# Side-chain swaps in a minibinder for ParE

The target was the plasmid stabilization system protein ParE from *Chryseobacterium*.

Target sequence: MKKVVWSVKAQKNYRDNLLYLKEFWTKKEIKKFMKAVDTAVVNISQNPYIGSAYEENIHYRKYLIVEQIYLYYRLTEKDEILLASFWNNYQNPEKLKKFLP

Starting minibinder: QVIEPSDEQKRRFINRLKRAVRRLGNDDDDFVDYVASFFFKHFEFLSAKQIDELFDFLVELLKPQ

Predicted complex (target, then binder):
């Protein structure tokens, strides 16, 4: 299993996403999302290539957490997994390019 | 330097959080425990200030709409 590191941007982004989702989702849906993130972290740590290549920058891969929300991540030169961003498809895709380290 | 709270410190944090959000109308203690535990599991904290900021964030997240 690879070591998984949450970037500072990914941590802030996850918090911001949860606050946004609170306005639209039930408690049950929020819990489902958080459990899906736990599962995703385990799956990616076991198989870093499980996500799809991100065509705009092939160093990143994307993993579907729940409908509309992808986790973007990459392998580092230290052979660790860097979690980079949670991206909701309702957000401006041009901003995604700026959030990826 | 990374701060890793002890199990006792996490428990006190979560109990304080439960009391705060109950006062605001959320008495779902199991959900509060789950959400707070998620952040202690995945996030690293560099300071006591960051742990205080987590508390404020969790109150905002967990208070009723």
């Amino acid at each position: 299993m690879k070591k998984v590191v949450w970037s500072v941007k990914a941590q802030k982004n996850y918090r911001d996403n949860l606050l946004y989702l609170k306005e639209f989702w039930t408690k049950k849906e929020i819990k489902k999302f958080m459990k899906a993130v736990d599962t995703a972290v385990v799956n990616i740590s076991q198989n870093p290539y499980i996500g799809s290549a991100y065509e705009e920058n092939i160093h990143y891969r994307k993993y579907l957490i729940v409908e509309q929300i992808y986790l973007y991540y990459r392998l580092t030169e230290k052979d660790e997994i860097l979690l980079a961003s949670f991206w909701n498809n309702y957000q401006n895709p041009e901003k995604l390019k700026k959030f990826l380290p | 330097q990374v701060i890793e709270p002890s199990d006792e410190q996490k428990r006190r944090f979560i109990n304080r959080l439960k009391r705060a959000v109950r006062r605001l109308g959320n008495d779902d203690d199991d959900f509060v425990d789950y959400v707070a535990s998620f952040f202690f599991k995945h996030f690293e904290f560099l300071s006591a200030k960051q742990i205080d900021e987590l508390f404020d964030f969790l109150v905002e997240l967990l208070k009723p709409q």

All structures and outcomes here were predicted by a model rather than measured, so real binding may differ.

## Phe43→Leu

Phe43, in a binder loop, rested against the target's Trp6, Gln11 and Tyr14. Swapping it for leucine was expected to hurt, and the starting design remained the incumbent, the best so far. Leucine kept Trp6 and Gln11 but lost Tyr14, suggesting that a broad ring filled this largely aromatic patch better than a smaller, branched side chain.

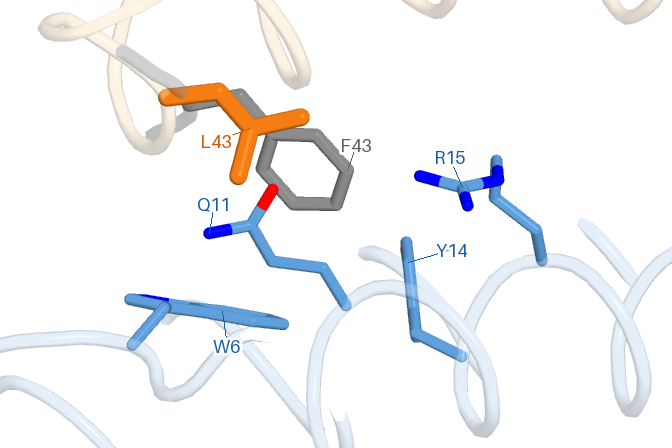
Phe43→Leu, with the old side chain in gray, the new one in orange, and target residues Trp6, Gln11, Tyr14 and Arg15 in blue. Only one of the repeated predictions is pictured each time, with dashes for its possible hydrogen bonds; only those that persist from model to model count as bonds in the text.

## Tyr34→Phe

On the binder's second helix, Tyr34 touched the target's Lys31 and Met34 and hydrogen-bonded to the backbone of its Lys35. Removing the hydroxyl was expected to help, and this variant became the incumbent.

Phe34 traded the hydrogen bond for packing against Lys35 and kept its other partners. Elsewhere, binder Phe57 gained target Leu18, and binder Glu60 gained target Leu19. Methionine and the hydrocarbon stems of lysines make a greasy surface, which probably suited a plain ring.

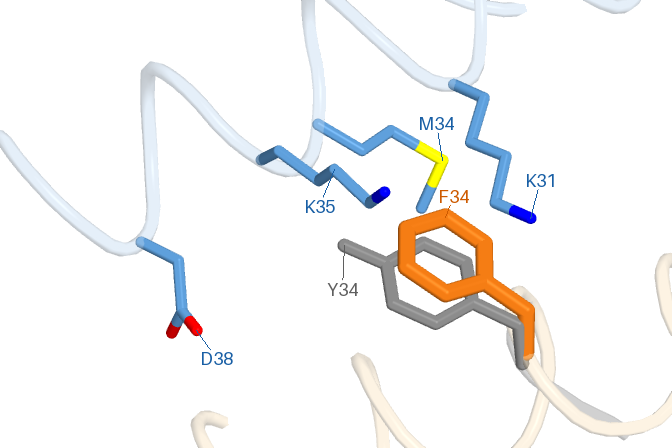
Tyr34→Phe beside target Lys31, Met34, Lys35 and Asp38.

## Gln65→Asn

The binder's terminal Gln65 lay against target Lys22 and hydrogen-bonded to its backbone. Shortening it to asparagine made little predicted difference, so the incumbent stayed. Asn65 added another hydrogen bond to Lys22, while binder Glu60 lost target Leu19. An extra bond at a presumably mobile chain end may be worth little.

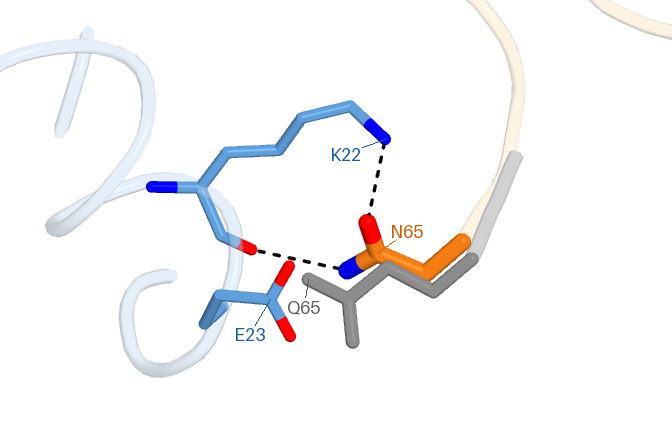
Gln65→Asn near target Lys22 and Glu23.

## Phe31→Tyr/Phe38→Trp/Gln65→Asn

In the second helix, Phe31 touched target Lys27 and Ile30, while Phe38 sat among target Trp6, Tyr14, Met34, Val37 and Asp38. Gln65 still met target Lys22. Together, the swaps were expected to help, and all were carried into a new incumbent.

Trp38 no longer leaned on Asp38, but kept the rest of that patch and hydrogen-bonded to the Met34 backbone. Tyr31 lost Ile30, and Asn65 made its extra bond again. Tryptophan's larger surface and ring NH offered a plausible explanation, though this variant did not isolate them.

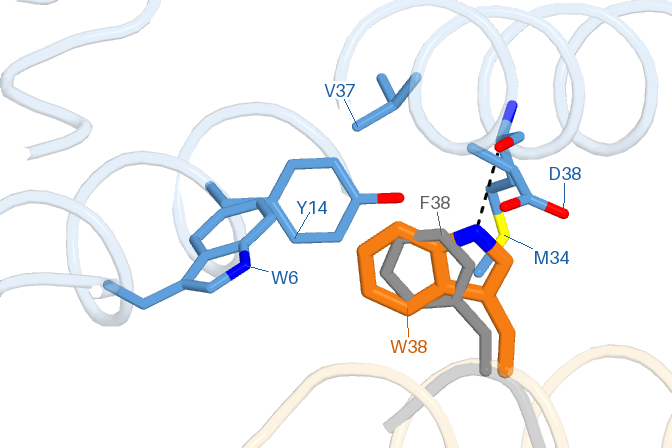
Phe38→Trp among target Trp6, Tyr14, Met34, Val37 and Asp38.

## Tyr31→Gln/Phe43→Tyr/Phe57→Tyr

Binder Tyr31 touched target Lys27, and Phe43 covered target Trp6, Gln11 and Tyr14. Phe57, on the third helix, lay across target Arg15, Leu18 and Leu19. This combination was expected to hurt badly and was dropped.

Gln31 still reached Lys27. Tyr43 and Tyr57 hydrogen-bonded to the backbones of Gln11 and Arg15, but lost Tyr14 and Leu18, respectively. The new bonds may have been poor compensation for nonpolar packing, although no single swap could be blamed.

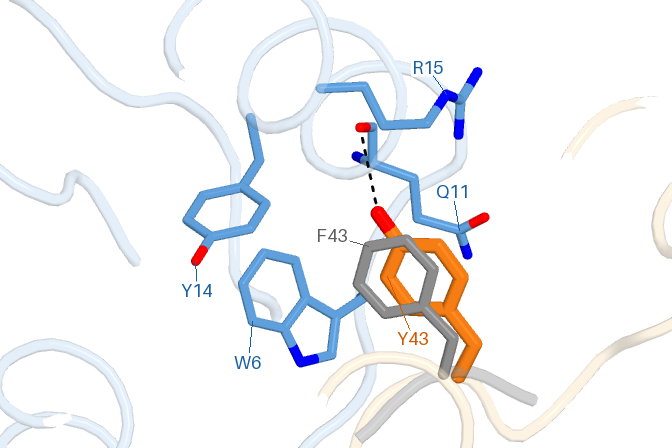
Phe43→Tyr with target Trp6, Gln11, Tyr14 and Arg15.

## His42→Asn

His42, on the second helix, leaned on target Asp38 and hydrogen-bonded to it. With asparagine, the outlook was about the same, and histidine stayed. Asn42 kept only the hydrogen bond, suggesting that the ring was dispensable.

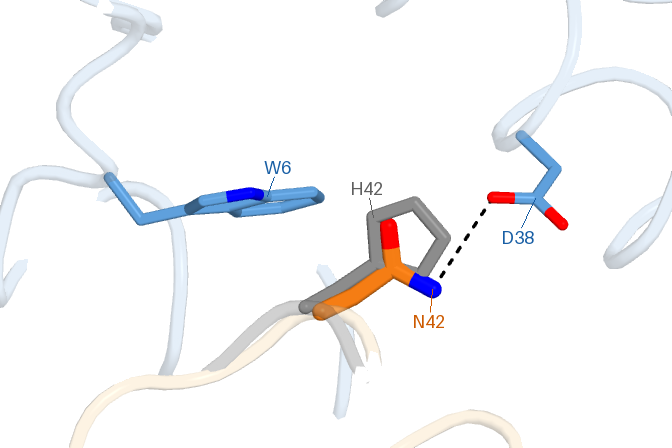
His42→Asn beside target Trp6 and Asp38.

## Trp38→Ala/Lys41→Arg/His42→Lys

Binder Trp38 filled the space among target Trp6, Tyr14, Met34 and Val37, while Lys41 and His42 held target Asp38 by a salt bridge and a hydrogen bond. Changing all three was expected to hurt, and the incumbent stood.

Ala38 only grazed Met34. Arg41 and Lys42 both formed salt bridges with Asp38, and Lys42 also reached Trp6, Tyr14 and Val37. A thin, charged chain was probably an inadequate substitute for the missing tryptophan.

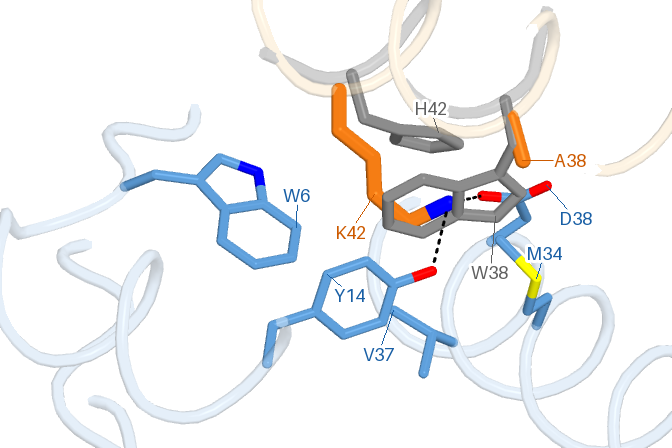
His42→Lys and Trp38→Ala amid target Trp6, Tyr14, Met34, Val37 and Asp38.

## Tyr31→Phe/Glu44→Pro/Asn65→Gln

Two reversions, at Tyr31 beside target Lys27 and Asn65 beside target Lys22, accompanied a swap at Glu44, a loop residue that brushed target Gln11. The set was expected neither to help nor to hurt, and was not kept.

Phe31 regained target Ile30, Gln65 gave up the extra hydrogen bond, and Pro44 had no lasting partner. Since the earlier gain survived both reversions, Trp38 looked like its likeliest source.

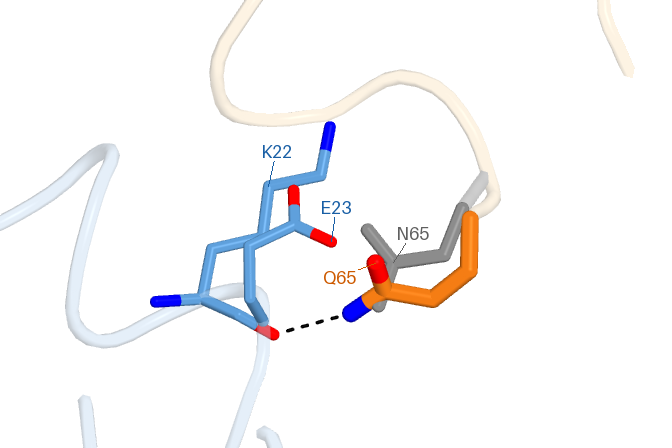
Asn65→Gln next to target Lys22 and Glu23.

## Tyr31→Arg/Phe57→Leu/Lys63→His

Binder Tyr31 met target Lys27, Phe57 covered target Arg15, Leu18 and Leu19, and the loop backbone at Lys63 hydrogen-bonded to target Lys22. These swaps were expected to hurt severely and were discarded.

The binder could no longer be placed reliably, so contacts could not explain the result. Charge repulsion between Arg31 and Lys27, or thinner packing at position 57, might have contributed.

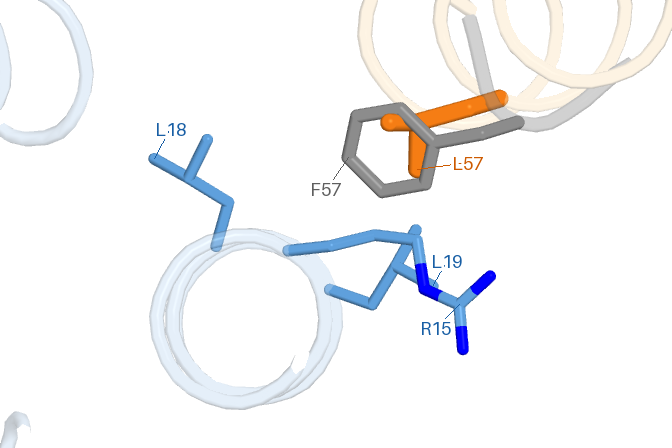
Phe57→Leu with target Arg15, Leu18 and Leu19.

## Glu44→Gln

The binder's loop residue Glu44 only skimmed target Gln11. Neutralizing it left the prediction essentially unchanged, and the incumbent held. Gln44 made the same glancing contact, so the charge there seemed unimportant.

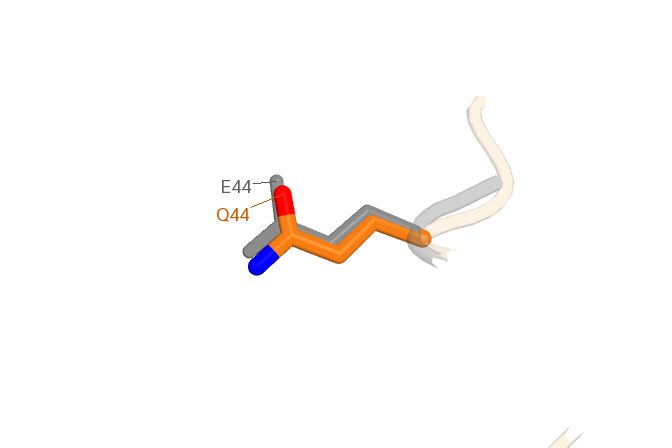
Glu44→Gln, with no target residue close enough to show.

## Asp28→Phe/Trp38→Val/Phe43→His

Asp28, in a binder loop, formed a salt bridge with target Lys27, while Trp38 and Phe43 shared the patch around target Trp6 and Tyr14. Replacing them together was expected to hurt greatly, and none of the swaps was kept.

No dependable arrangement of the complex emerged. Removing a charge pair while shrinking one hydrophobic side chain and making another polar may have stripped away too much at once.

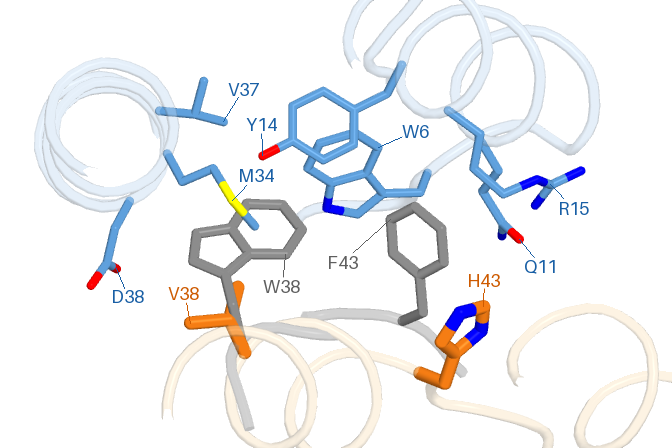
Trp38→Val and Phe43→His, laid onto the incumbent's pose, near target residues including Trp6, Gln11, Tyr14 and Met34.

## Phe45→Glu

Phe45 sat in a binder loop with no consistent target partner. A glutamate there was expected to change little, so phenylalanine remained. Glu45 found no partner either, which probably explained the tolerance. Contacts shifted elsewhere, including binder Phe43 losing target Tyr14, so that contact alone did not appear decisive.

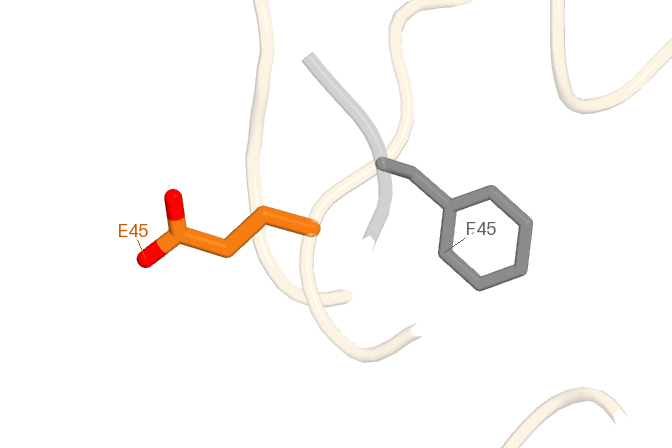
Phe45→Glu, with no target residue near enough to draw.

## Asp33→Glu

Although it belonged to the second helix, Asp33 did not steadily engage the target. Lengthening it came out neutral in the prediction, leaving the incumbent in place. Glu33 kept the charge and also stayed out of the interface, presumably giving ParE nothing new to respond to.

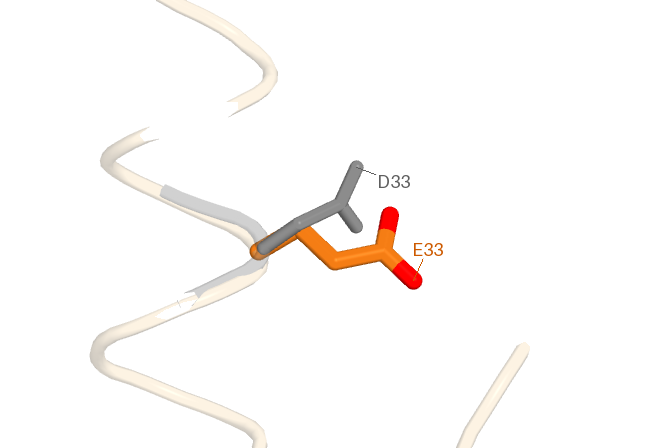
Asp33→Glu, with no target residue within drawing range.

## Tyr31→Glu/Val35→Leu/Leu61→Lys

On the second helix, Tyr31 touched target Lys27 and Val35 touched target Met34. On the third, Leu61 nestled against target Leu18, Leu19 and Lys22. The trio of swaps was expected to hurt substantially and was set aside.

The binder's position became too uncertain to read contacts from. Putting a positive charge against leucines and beside another lysine was a plausible cause, but the other swaps could not be cleared.

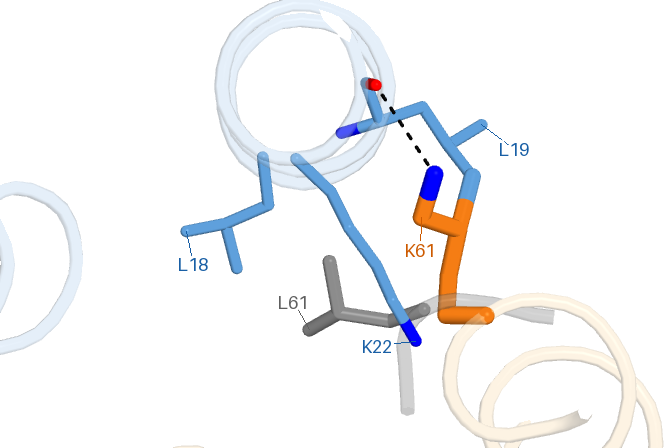
Leu61→Lys with target Leu18, Leu19 and Lys22.

## Glu60→Leu

Glu60, on the third helix, hydrogen-bonded to target Lys22 through its own backbone. No real effect was expected from leucine, and the incumbent carried on. Leu60 lacked that bond and only brushed target Leu19 and Lys22, perhaps lying too near the rim for added grease to matter.

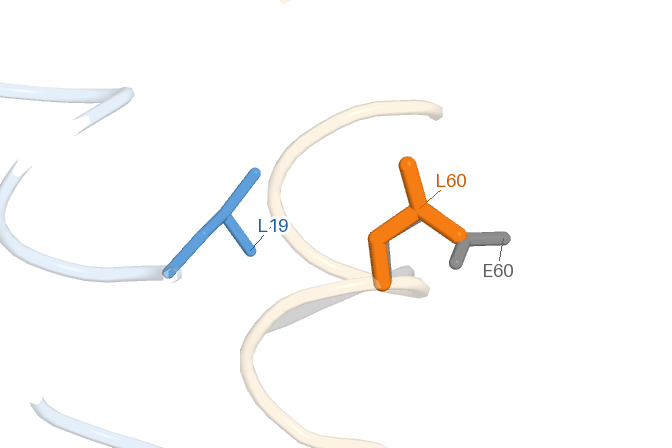
Glu60→Leu near target Leu19.

## Val35→Met

Binder Val35 rested on target Met34. Methionine was expected to serve about equally well, so valine stayed. The longer side chain met the same partner while binder Phe39 lost its own contact with Met34, suggesting that packing was merely redistributed.

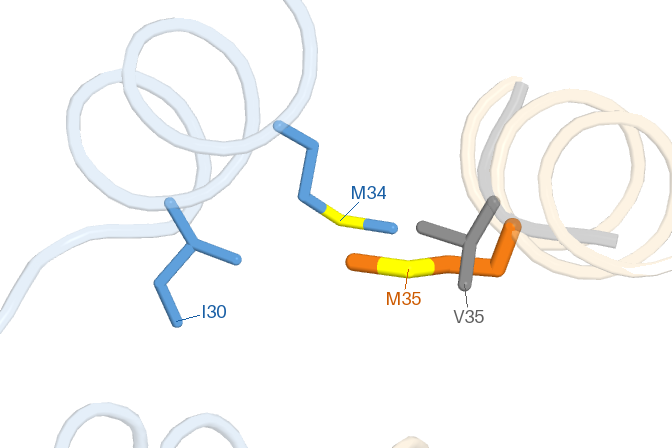
Val35→Met beside target Ile30 and Met34.

## Leu61→Trp

Binder Leu61 sat against target Leu18, Leu19 and Lys22. Enlarging it to tryptophan was expected to hurt, and leucine was retained.

Trp61 kept those partners, reached target Ile30, and formed hydrogen bonds with Lys22 and the Leu18 backbone. Binder Phe39 lost target Met34, but that had been tolerated with Val35→Met. The contacts did not explain the decline, though the bulky ring may have strained the fit.

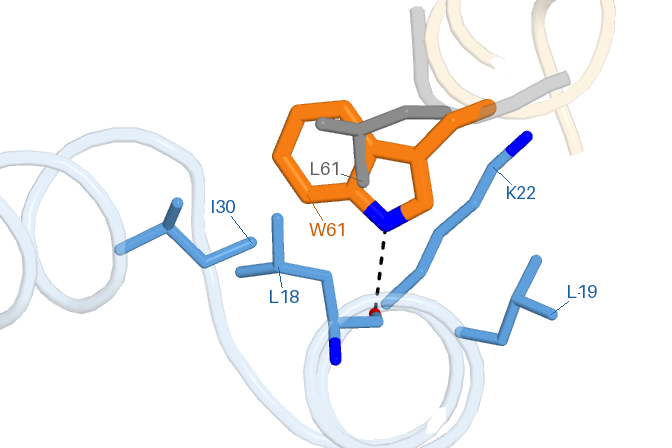
Leu61→Trp among target Leu18, Leu19, Lys22 and Ile30.

## The resulting design

The best design carried Phe31→Tyr/Tyr34→Phe/Phe38→Trp/Gln65→Asn. It was predicted to be far better than the start, with a confidently modelled interface.

Final sequence: QVIEPSDEQKRRFINRLKRAVRRLGNDDDDYVDFVASWFFKHFEFLSAKQIDELFDFLVELLKPN

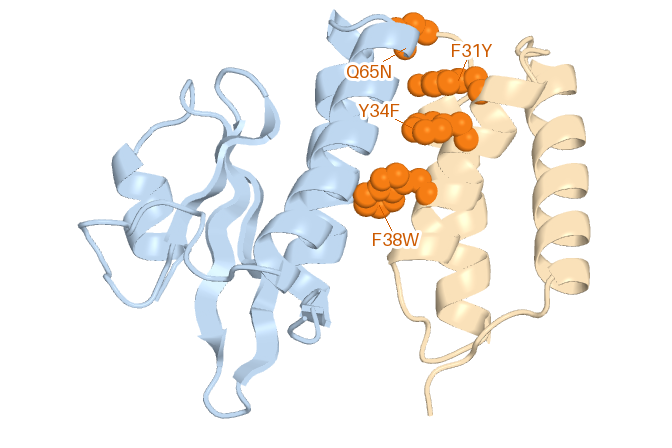
The whole final complex, with ParE in pale blue, the binder in pale orange, and side chains that differ from the start as orange spheres.

## What ParE wants from a binder

The predictions favored a hydrophobic face rich in aromatic rings. On the binder's second helix, that meant tryptophan at 38 against target Trp6, Tyr14, Met34 and Val37, and phenylalanine rather than tyrosine at 34. Binder Phe39, never varied, and Phe43 extended that face, while position 35 accepted valine or methionine. On the third helix, Phe57 and the medium-sized Leu61 covered target Leu18 and Leu19.

Polar contacts lined the edges: binder Asp28 paired with target Lys27, binder Lys41 and a hydrogen-bond donor at 42 met target Asp38, and the binder's tail held target Lys22. Single swaps at binder positions 33, 44, 45, 60 and 65 made little difference.

The predictions argued against leucine at 43 and tryptophan at 61. Combined swaps also cautioned, less directly, against shrinking 38, replacing Phe57, or putting a charge at 31 or 61. Extra hydrogen bonds were no reliable sign of progress, and well-fitted nonpolar packing appeared to matter more.